# Mutating a minibinder against a Clostridia DUF1667 protein

The target is a DUF1667 domain-containing protein from Clostridia.

Target sequence: MELICILCPRGCHLQAELRDGQVVVSGNSCPRGERYGQEELTHPVRTVTSSVYVANGKGKMLSVKTNRPVAKESIPMVLEALADLQVAAPIRVGDVILGDVAGTGADIVATRNVPIV

Starting binder sequence: MKLFKTIEEIVKFVVEKFGLPADEDNKEILELFLKSLDEREKEIFQIFVEENKGTLGARIIEFPIGNHILYFDMKNKKVTVVI

Every structure here, and every judgment that binding rises, falls or holds steady, comes from computation rather than measurement.

## Round 1: V82Q

Q: Val82, on the binder's third strand, rests against the target's Arg46 and Ile75. What's the binding verdict on V82Q?

A: Unfavorable: predicted binding is much weaker, and no reliable bound arrangement emerges. Glutamine is probably too long or too polar for the spot beside target Ile75. The starting sequence remains the working design.

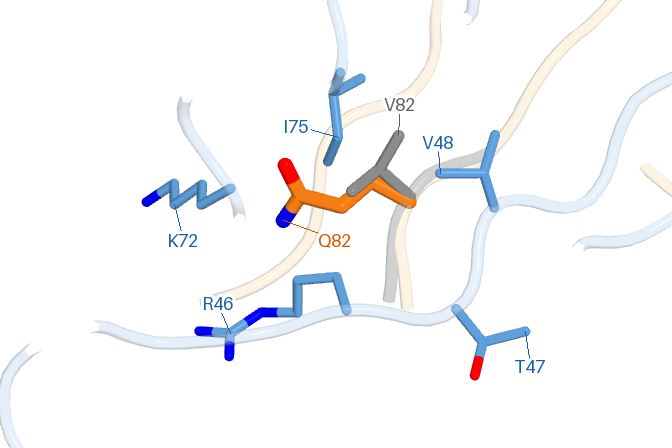
V82Q, with the old side chain gray, the new one orange, and target residues including Arg46 and Ile75 blue. Throughout, dashed lines are the polar contacts of just the one model drawn; a bond that most other predictions lack is treated as absent in the text.

## Round 2: K78H

Q: On the same strand, Lys78 hydrogen-bonds to the target backbone at Ser51, Leu82 and Ala83, and lies against Met61 and Ala83. Does K78H reduce the binder's hold?

A: No, the modelled hold is about the same. His78 keeps the bond to target Ala83 and touches Ser51 and Met61, while binder Asp25 also reaches Met61. This packing may offset the lost hydrogen bonds. The working design keeps lysine.

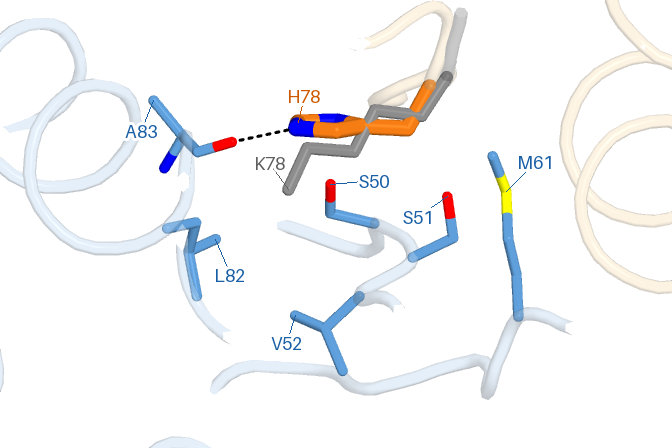
K78H among target Ser51, Met61, Leu82 and Ala83.

## Round 3: D23N, D25N, K78T, V79E

Q: Binder loop residue Asp23 touches target Met61, and Asp25, in the second helix, engages target Ser63 and Arg112. Lys78 bonds to the target backbone, while its neighbor Val79 grazes target Thr49 through Ser51. Would D23N, D25N, K78T and V79E disrupt binding?

A: Yes, severe disruption is predicted, and the set is dropped. There is no dependable complex to inspect. Threonine may fall short of lysine's partners, but any of the mutations could contribute.

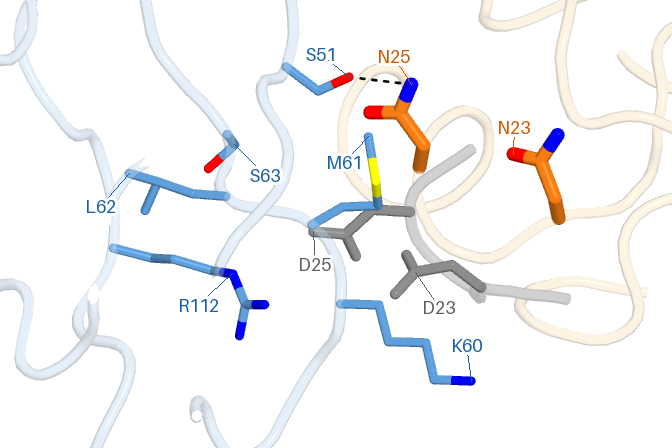
D25N and D23N near target Met61, Ser63 and Arg112.

## Round 4: D23I, N76W, K78Y, V82Q

Q: Binder loop residue Asn76 hydrogen-bonds to target Tyr53, Ala83 and Asp84. Binder Asp23 and Lys78 both touch target Met61, and Val82 meets target Ile75. Would D23I, N76W, K78Y and V82Q be a gain or a loss?

A: A large computed loss, leaving the binder's placement uncertain. V82Q was already damaging alone, so the new aromatic rings cannot be judged separately. None of the mutations is kept.

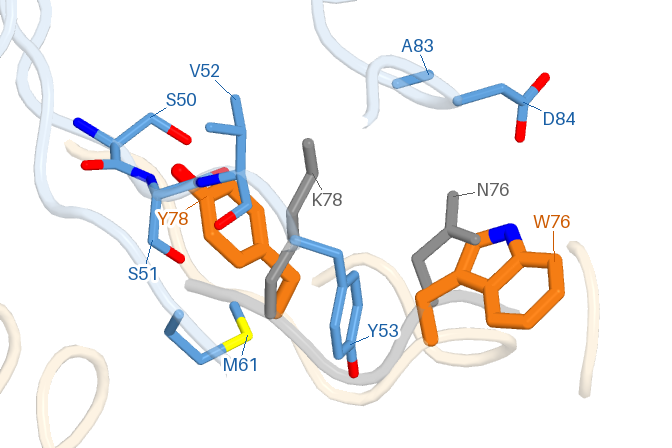
K78Y and N76W, laid onto the earlier design's pose, near target Tyr53, Met61, Ala83 and Asp84.

## Round 5: D25S

Q: Binder Asp25 bonds to the backbone of target Ser63 and forms a salt bridge with Arg112, lying against both. What's the verdict on D25S?

A: Favorable: stronger predicted binding. Ser25 gives up the salt bridge but nestles against target Met61 and Ser63, bonding to the backbone of each. Binder Asn26 loses its bond to target Ser51. A small, neutral hydroxyl probably suits this stretch of backbone better than a carboxylate. D25S enters the working design.

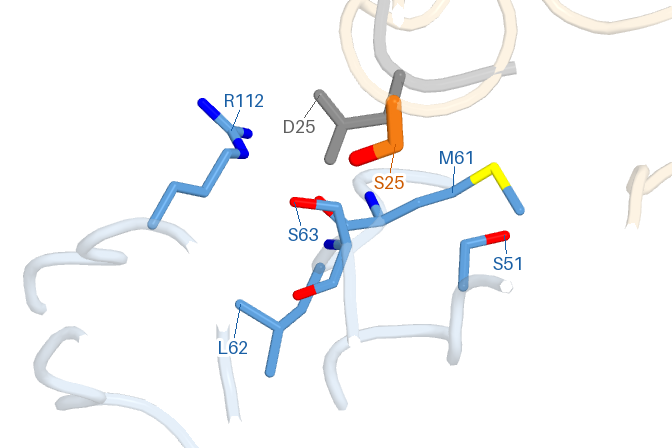
D25S beside target Met61, Ser63 and Arg112.

## Round 6: N26Y, D73A

Q: Asn26, in the binder's second helix, now leans on target Met61. Asp73, on its second strand, skims target Ala83. Do N26Y and D73A loosen the hold?

A: Yes, the expected hold is far weaker, with no trustworthy docking. Tyrosine may crowd the interface, or Asp73 may support the binder's own fold. Both mutations are discarded.

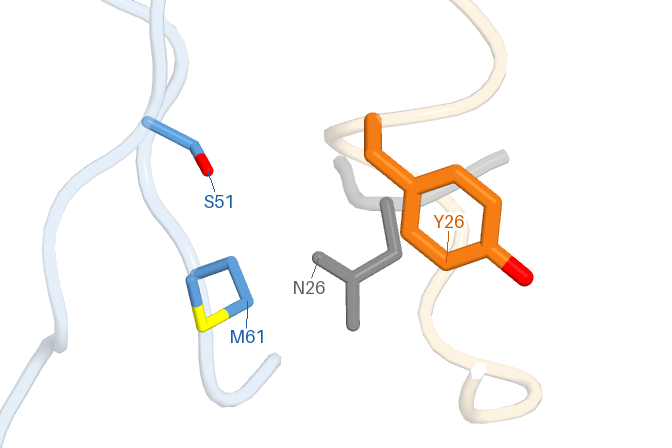
N26Y next to target Ser51 and Met61.

## Round 7: D23N, E24D

Q: Binder Asp23 now bonds to the backbone of target Met61, and Glu24, in the second helix, pairs with target Arg112. Would D23N and E24D disrupt binding?

A: No, modelled binding looks undisturbed. Asn23 still touches Met61 without the hydrogen bond, and the shorter Asp24 hardly reaches Arg112. Binder Ser25 trades packing for another bond to target Ser63, which may compensate. The working design is unchanged.

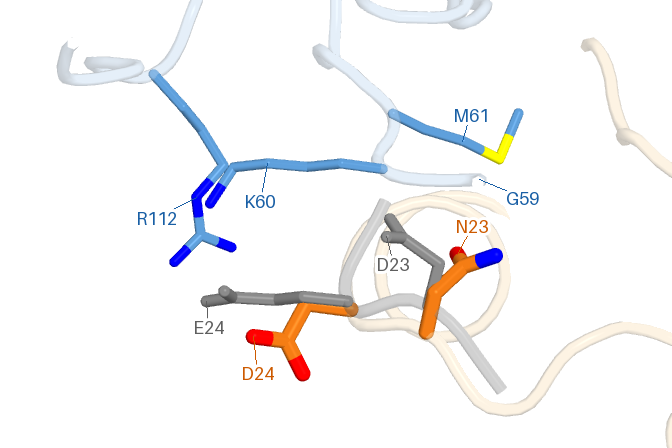
D23N and E24D with target Lys60, Met61 and Arg112.

## Round 8: R59L, K77P

Q: Arg59, in a binder loop, makes a salt bridge with target Asp84. Lys77, on the third strand, brushes target Tyr53 and Met61. Would R59L and K77P be a gain or a loss?

A: A heavy predicted loss, without a convincing complex. Leucine cannot pair with a charge, and proline lacks the backbone NH that strands use for hydrogen bonding. Either could be responsible, and neither is retained.

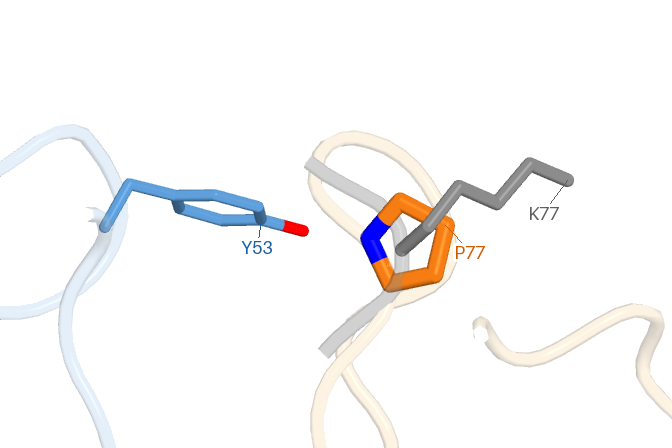
K77P near target Tyr53.

## Round 9: V81N

Q: Val81, on the binder's third strand, pairs backbone to backbone with target Thr49. What's the binding verdict on V81N?

A: Unfavorable: computed binding is weaker. Asn81 preserves the backbone bond, but nearby packing shifts: binder Leu32 leaves Thr49, and binder Ile29 gains Thr49 while losing target Ser51. Valine, nonpolar and well suited to strands, may help seat the neighboring helix. It stays.

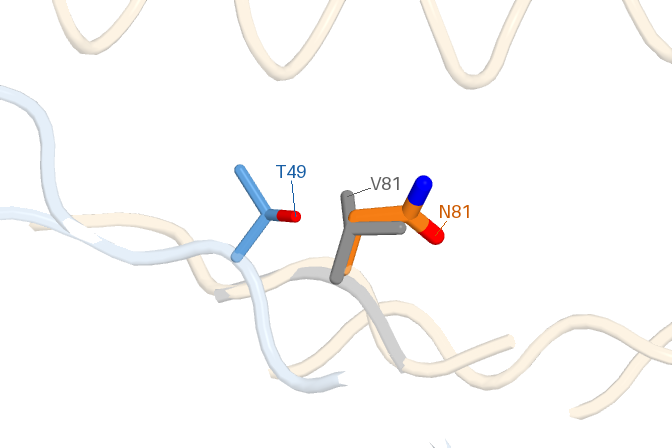
V81N alongside target Thr49.

## Round 10: Y71D

Q: Tyr71, on the binder's second strand, lies against Leu79 in a target helix. Does Y71D reduce the hold?

A: Yes, the predicted hold falls sharply. Asp71 still touches Leu79, but a small charged group is probably a poor substitute for a ring covering a hydrophobic surface. Other contacts also lapse, including binder Asn76's bond to target Asp84. Tyrosine is kept.

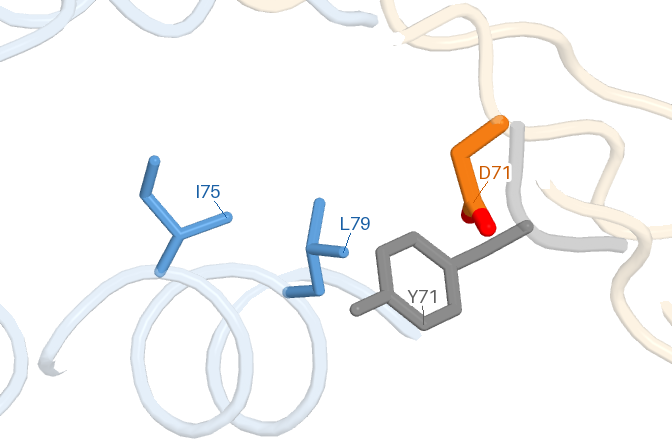
Y71D facing target Ile75 and Leu79.

## Round 11: D23H, E24M, L32I, I83L

Q: Binder Asp23 and Glu24 engage target Met61 and Arg112, respectively. Leu32, in the second helix, touches target Thr49, and the terminal Ile83 pairs with the backbone of target Thr47. Would D23H, E24M, L32I and I83L disrupt binding?

A: Yes, modelled binding suffers greatly. His23 keeps the packing but not the hydrogen bond, Met24 and Ile32 make no lasting contact, and Leu83 retains the backbone pairing. The losses may add up, though no single cause is isolated. The set is rejected.

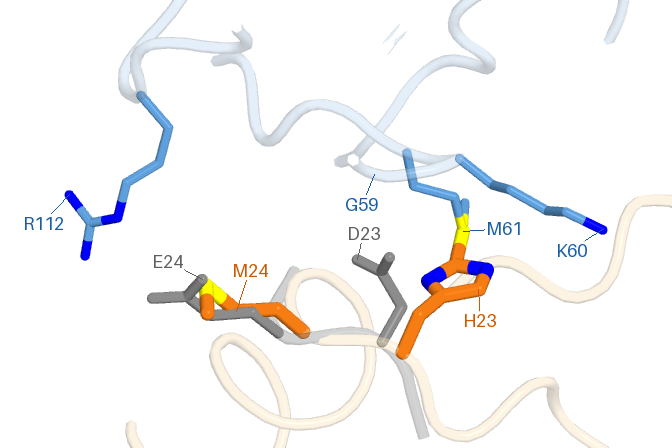
D23H and E24M near target Met61 and Arg112.

## Round 12: E28K, I83L

Q: Glu28, in the binder's second helix, lightly contacts target Ser63 and Arg112, while binder Ile83 bonds to target Thr47. Would E28K and I83L be a gain or a loss?

A: A loss in predicted binding. Lys28 has no stable target partner, and Leu83 keeps the backbone bond. Repulsion between lysine and Arg112 is plausible, but the contacts explain little and leucine may share the blame. Neither is carried forward.

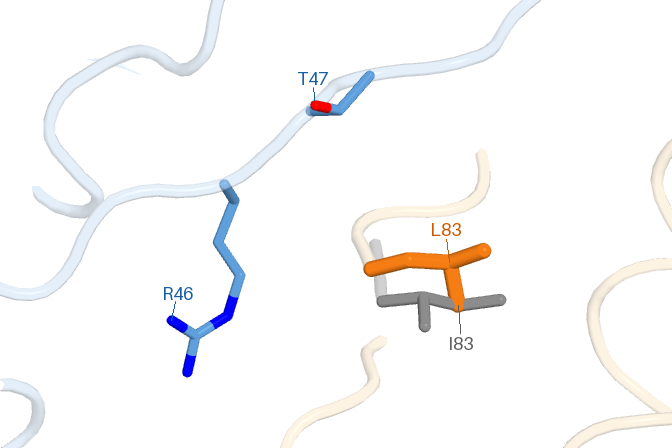
I83L by target Arg46 and Thr47, with the old binder laid onto the new pose.

## Round 13: E16K, I69V, N76K, I83Q

Q: Binder Glu16 (first helix) and Ile69 (second strand) make no consistent target contact. Asn76 bonds to target Tyr53, Ala83 and Asp84, and Ile83 to target Thr47. What's the verdict on E16K, I69V, N76K and I83Q?

A: Favorable: binding is expected to strengthen. Lys76 loses the Ala83 bond, keeps its backbone bond to Tyr53 and forms a salt bridge with Asp84. Gln83 preserves the strand pairing, and binder Val82 gains contact with target Val48. The new charge pair is a plausible contributor, though untested alone. All four mutations join the working design.

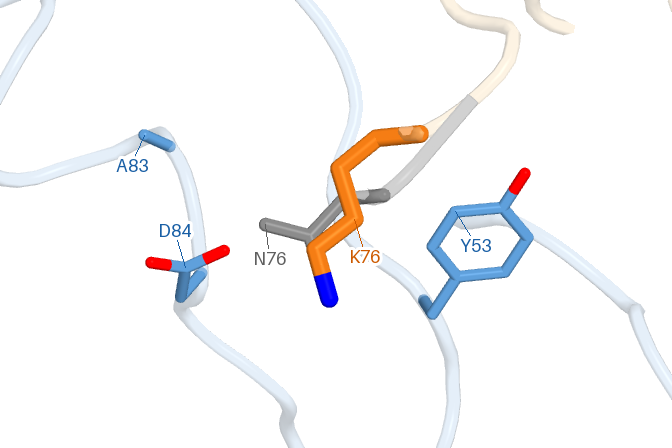
N76K with target Tyr53, Ala83 and Asp84.

## Round 14: E24D

Q: Binder Glu24 now only grazes target Arg112. Does E24D weaken the hold?

A: No, the computed hold is essentially unaffected. Asp24 makes similarly faint contact, suggesting, as in round 7, that the length of an acidic side chain matters little here. The working design keeps glutamate.

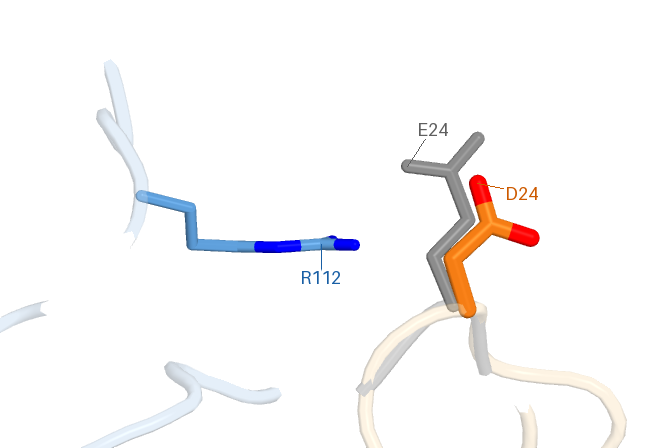
E24D beside target Arg112.

## Round 15: N67G, V79L

Q: Binder loop residue Asn67 bonds through its backbone to target Arg46, and binder Val79 skims target Thr49 through Ser51. Would N67G and V79L disrupt binding?

A: Yes, predicted binding drops steeply. Gly67 loses touch with the target, Leu79 remains marginal, and binder Arg59 loses its salt bridge to target Asp84. Glycine may loosen the loop, or leucine may shift the strand. Both are set aside.

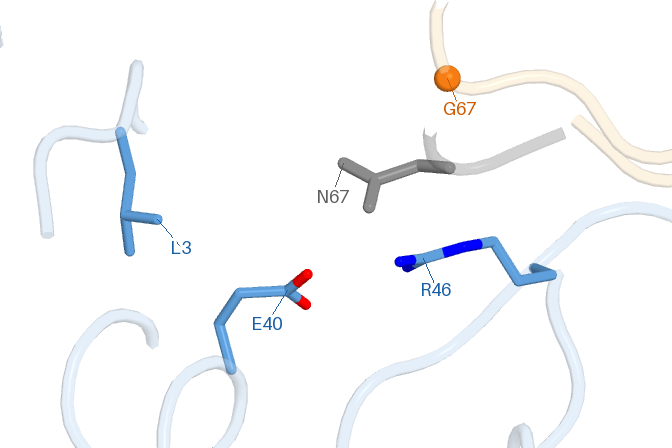
N67G near target Leu3, Glu40 and Arg46.

## Round 16: E24L, I47E

Q: Binder Glu24 scarcely reaches target Arg112, and Ile47, in the binder's third helix, has no regular target contact. Would E24L and I47E be a gain or a loss?

A: A predicted gain. Leu24 settles against Arg112, while Glu47 still finds no target partner. Leucine may fit along arginine's hydrocarbon stem, although methionine made no such contact in round 11, so being nonpolar may not suffice. An indirect effect of I47E is also possible. Both enter the working design.

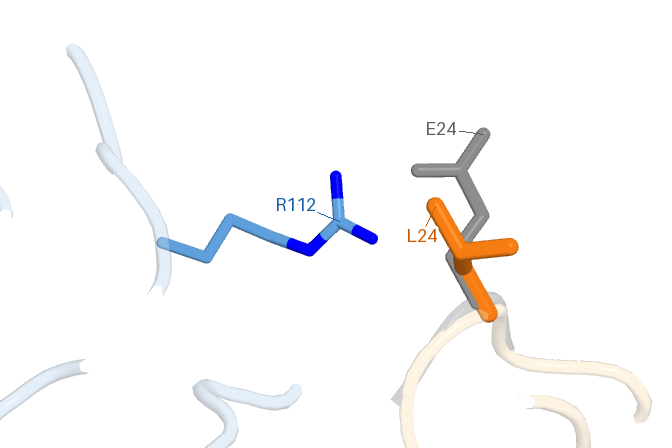
E24L beside target Arg112.

## Round 17: E28N, R59V, K76E, V82M

Q: Binder Glu28 now forms a salt bridge with target Arg112, as binder Arg59 and Lys76 do with target Asp84. Val82 contacts target Arg46, Val48 and Ile75. What's the verdict on E28N, R59V, K76E and V82M?

A: Unfavorable: modelled binding is far weaker, with no credible bound structure. Removing charge pairs and placing an acid near Asp84 probably hurts, and methionine may fit poorly, but these effects cannot be separated. None is adopted.

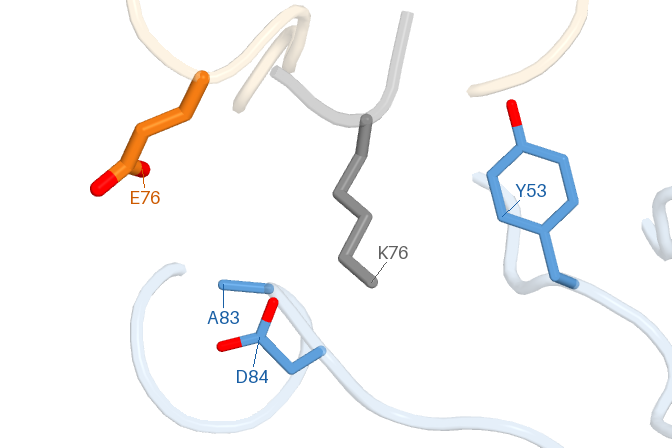
K76E, laid onto the earlier design's pose, near target Tyr53, Ala83 and Asp84.

## Round 18: P21A, I29L, K77R, K78L

Q: Binder Pro21, in a loop, and Lys77 both brush target Tyr53. Ile29, in the second helix, rests on target Thr49 and Ser50, and Lys78 bonds to the target backbone. Do P21A, I29L, K77R and K78L reduce the hold?

A: Yes, the expected hold is greatly reduced, and the binder cannot be placed reliably. Leu78 cannot make the side-chain hydrogen bonds available to lysine or histidine, which may matter alongside the other changes. The working design stands.

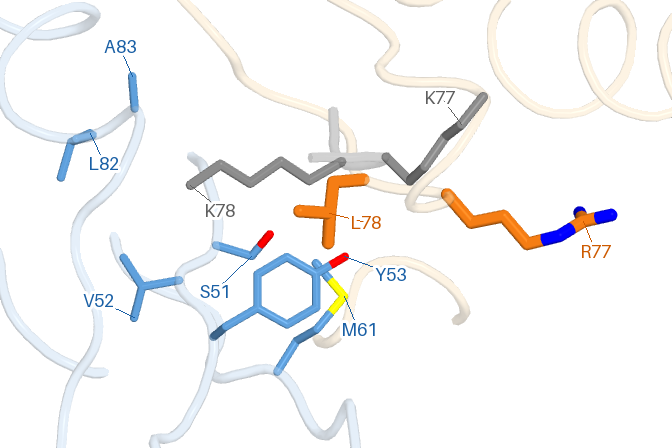
K78L and K77R, laid onto the earlier design's pose, near target Ser51, Tyr53, Met61 and Ala83.

## The resulting design

The best design comes from round 16 and carries E16K, E24L, D25S, I47E, I69V, N76K and I83Q. Its interface is confidently modelled, and its predicted binding is far better than the starting binder's.

Final binder sequence: MKLFKTIEEIVKFVVKKFGLPADLSNKEILELFLKSLDEREKEIFQEFVEENKGTLGARIIEFPIGNHVLYFDMKKKKVTVVQ

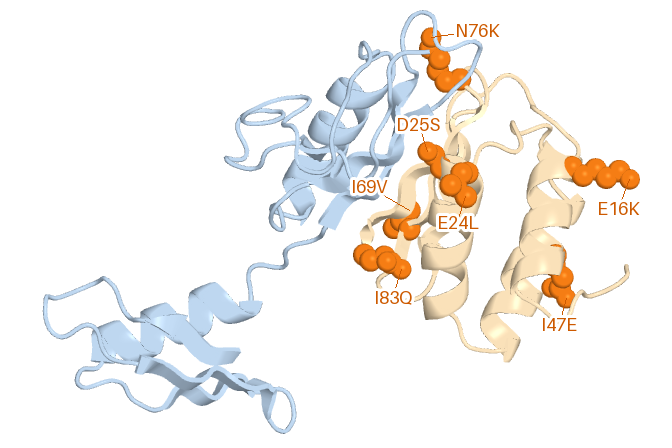
The final complex, with the target pale blue, the binder pale orange, and side chains that differ from the start as orange spheres.

## What this target wants from a binder

The predictions favor a binder strand that pairs with the backbone of target Thr47 and Thr49 through positions 83 and 81. Glutamine is accepted at 83, while valine beats asparagine at 81. Nearby, compact Val82 and aromatic Tyr71 cover the target's hydrophobic Val48, Ile75 and Leu79. Binder Thr80 bonds to target Ser50 but was never varied.

They also favor positive side chains at binder positions 59 and 76, facing target Asp84, and a hydrogen-bond donor at 78, where lysine and histidine fare alike. In the second helix, small Ser25 suits the target backbone around Ser63, Ile29 and Leu32 cover target Thr49, and Leu24 and Glu28 offer target Arg112 packing and an opposite charge.

The clearest things to avoid are polar or charged replacements like those tried at binder positions 71, 81 and 82. An acid facing target Asp84, a lysine near target Arg112, proline in the third strand and glycine at binder position 67 also accompany weaker predicted binding, though each was seen only alongside other mutations.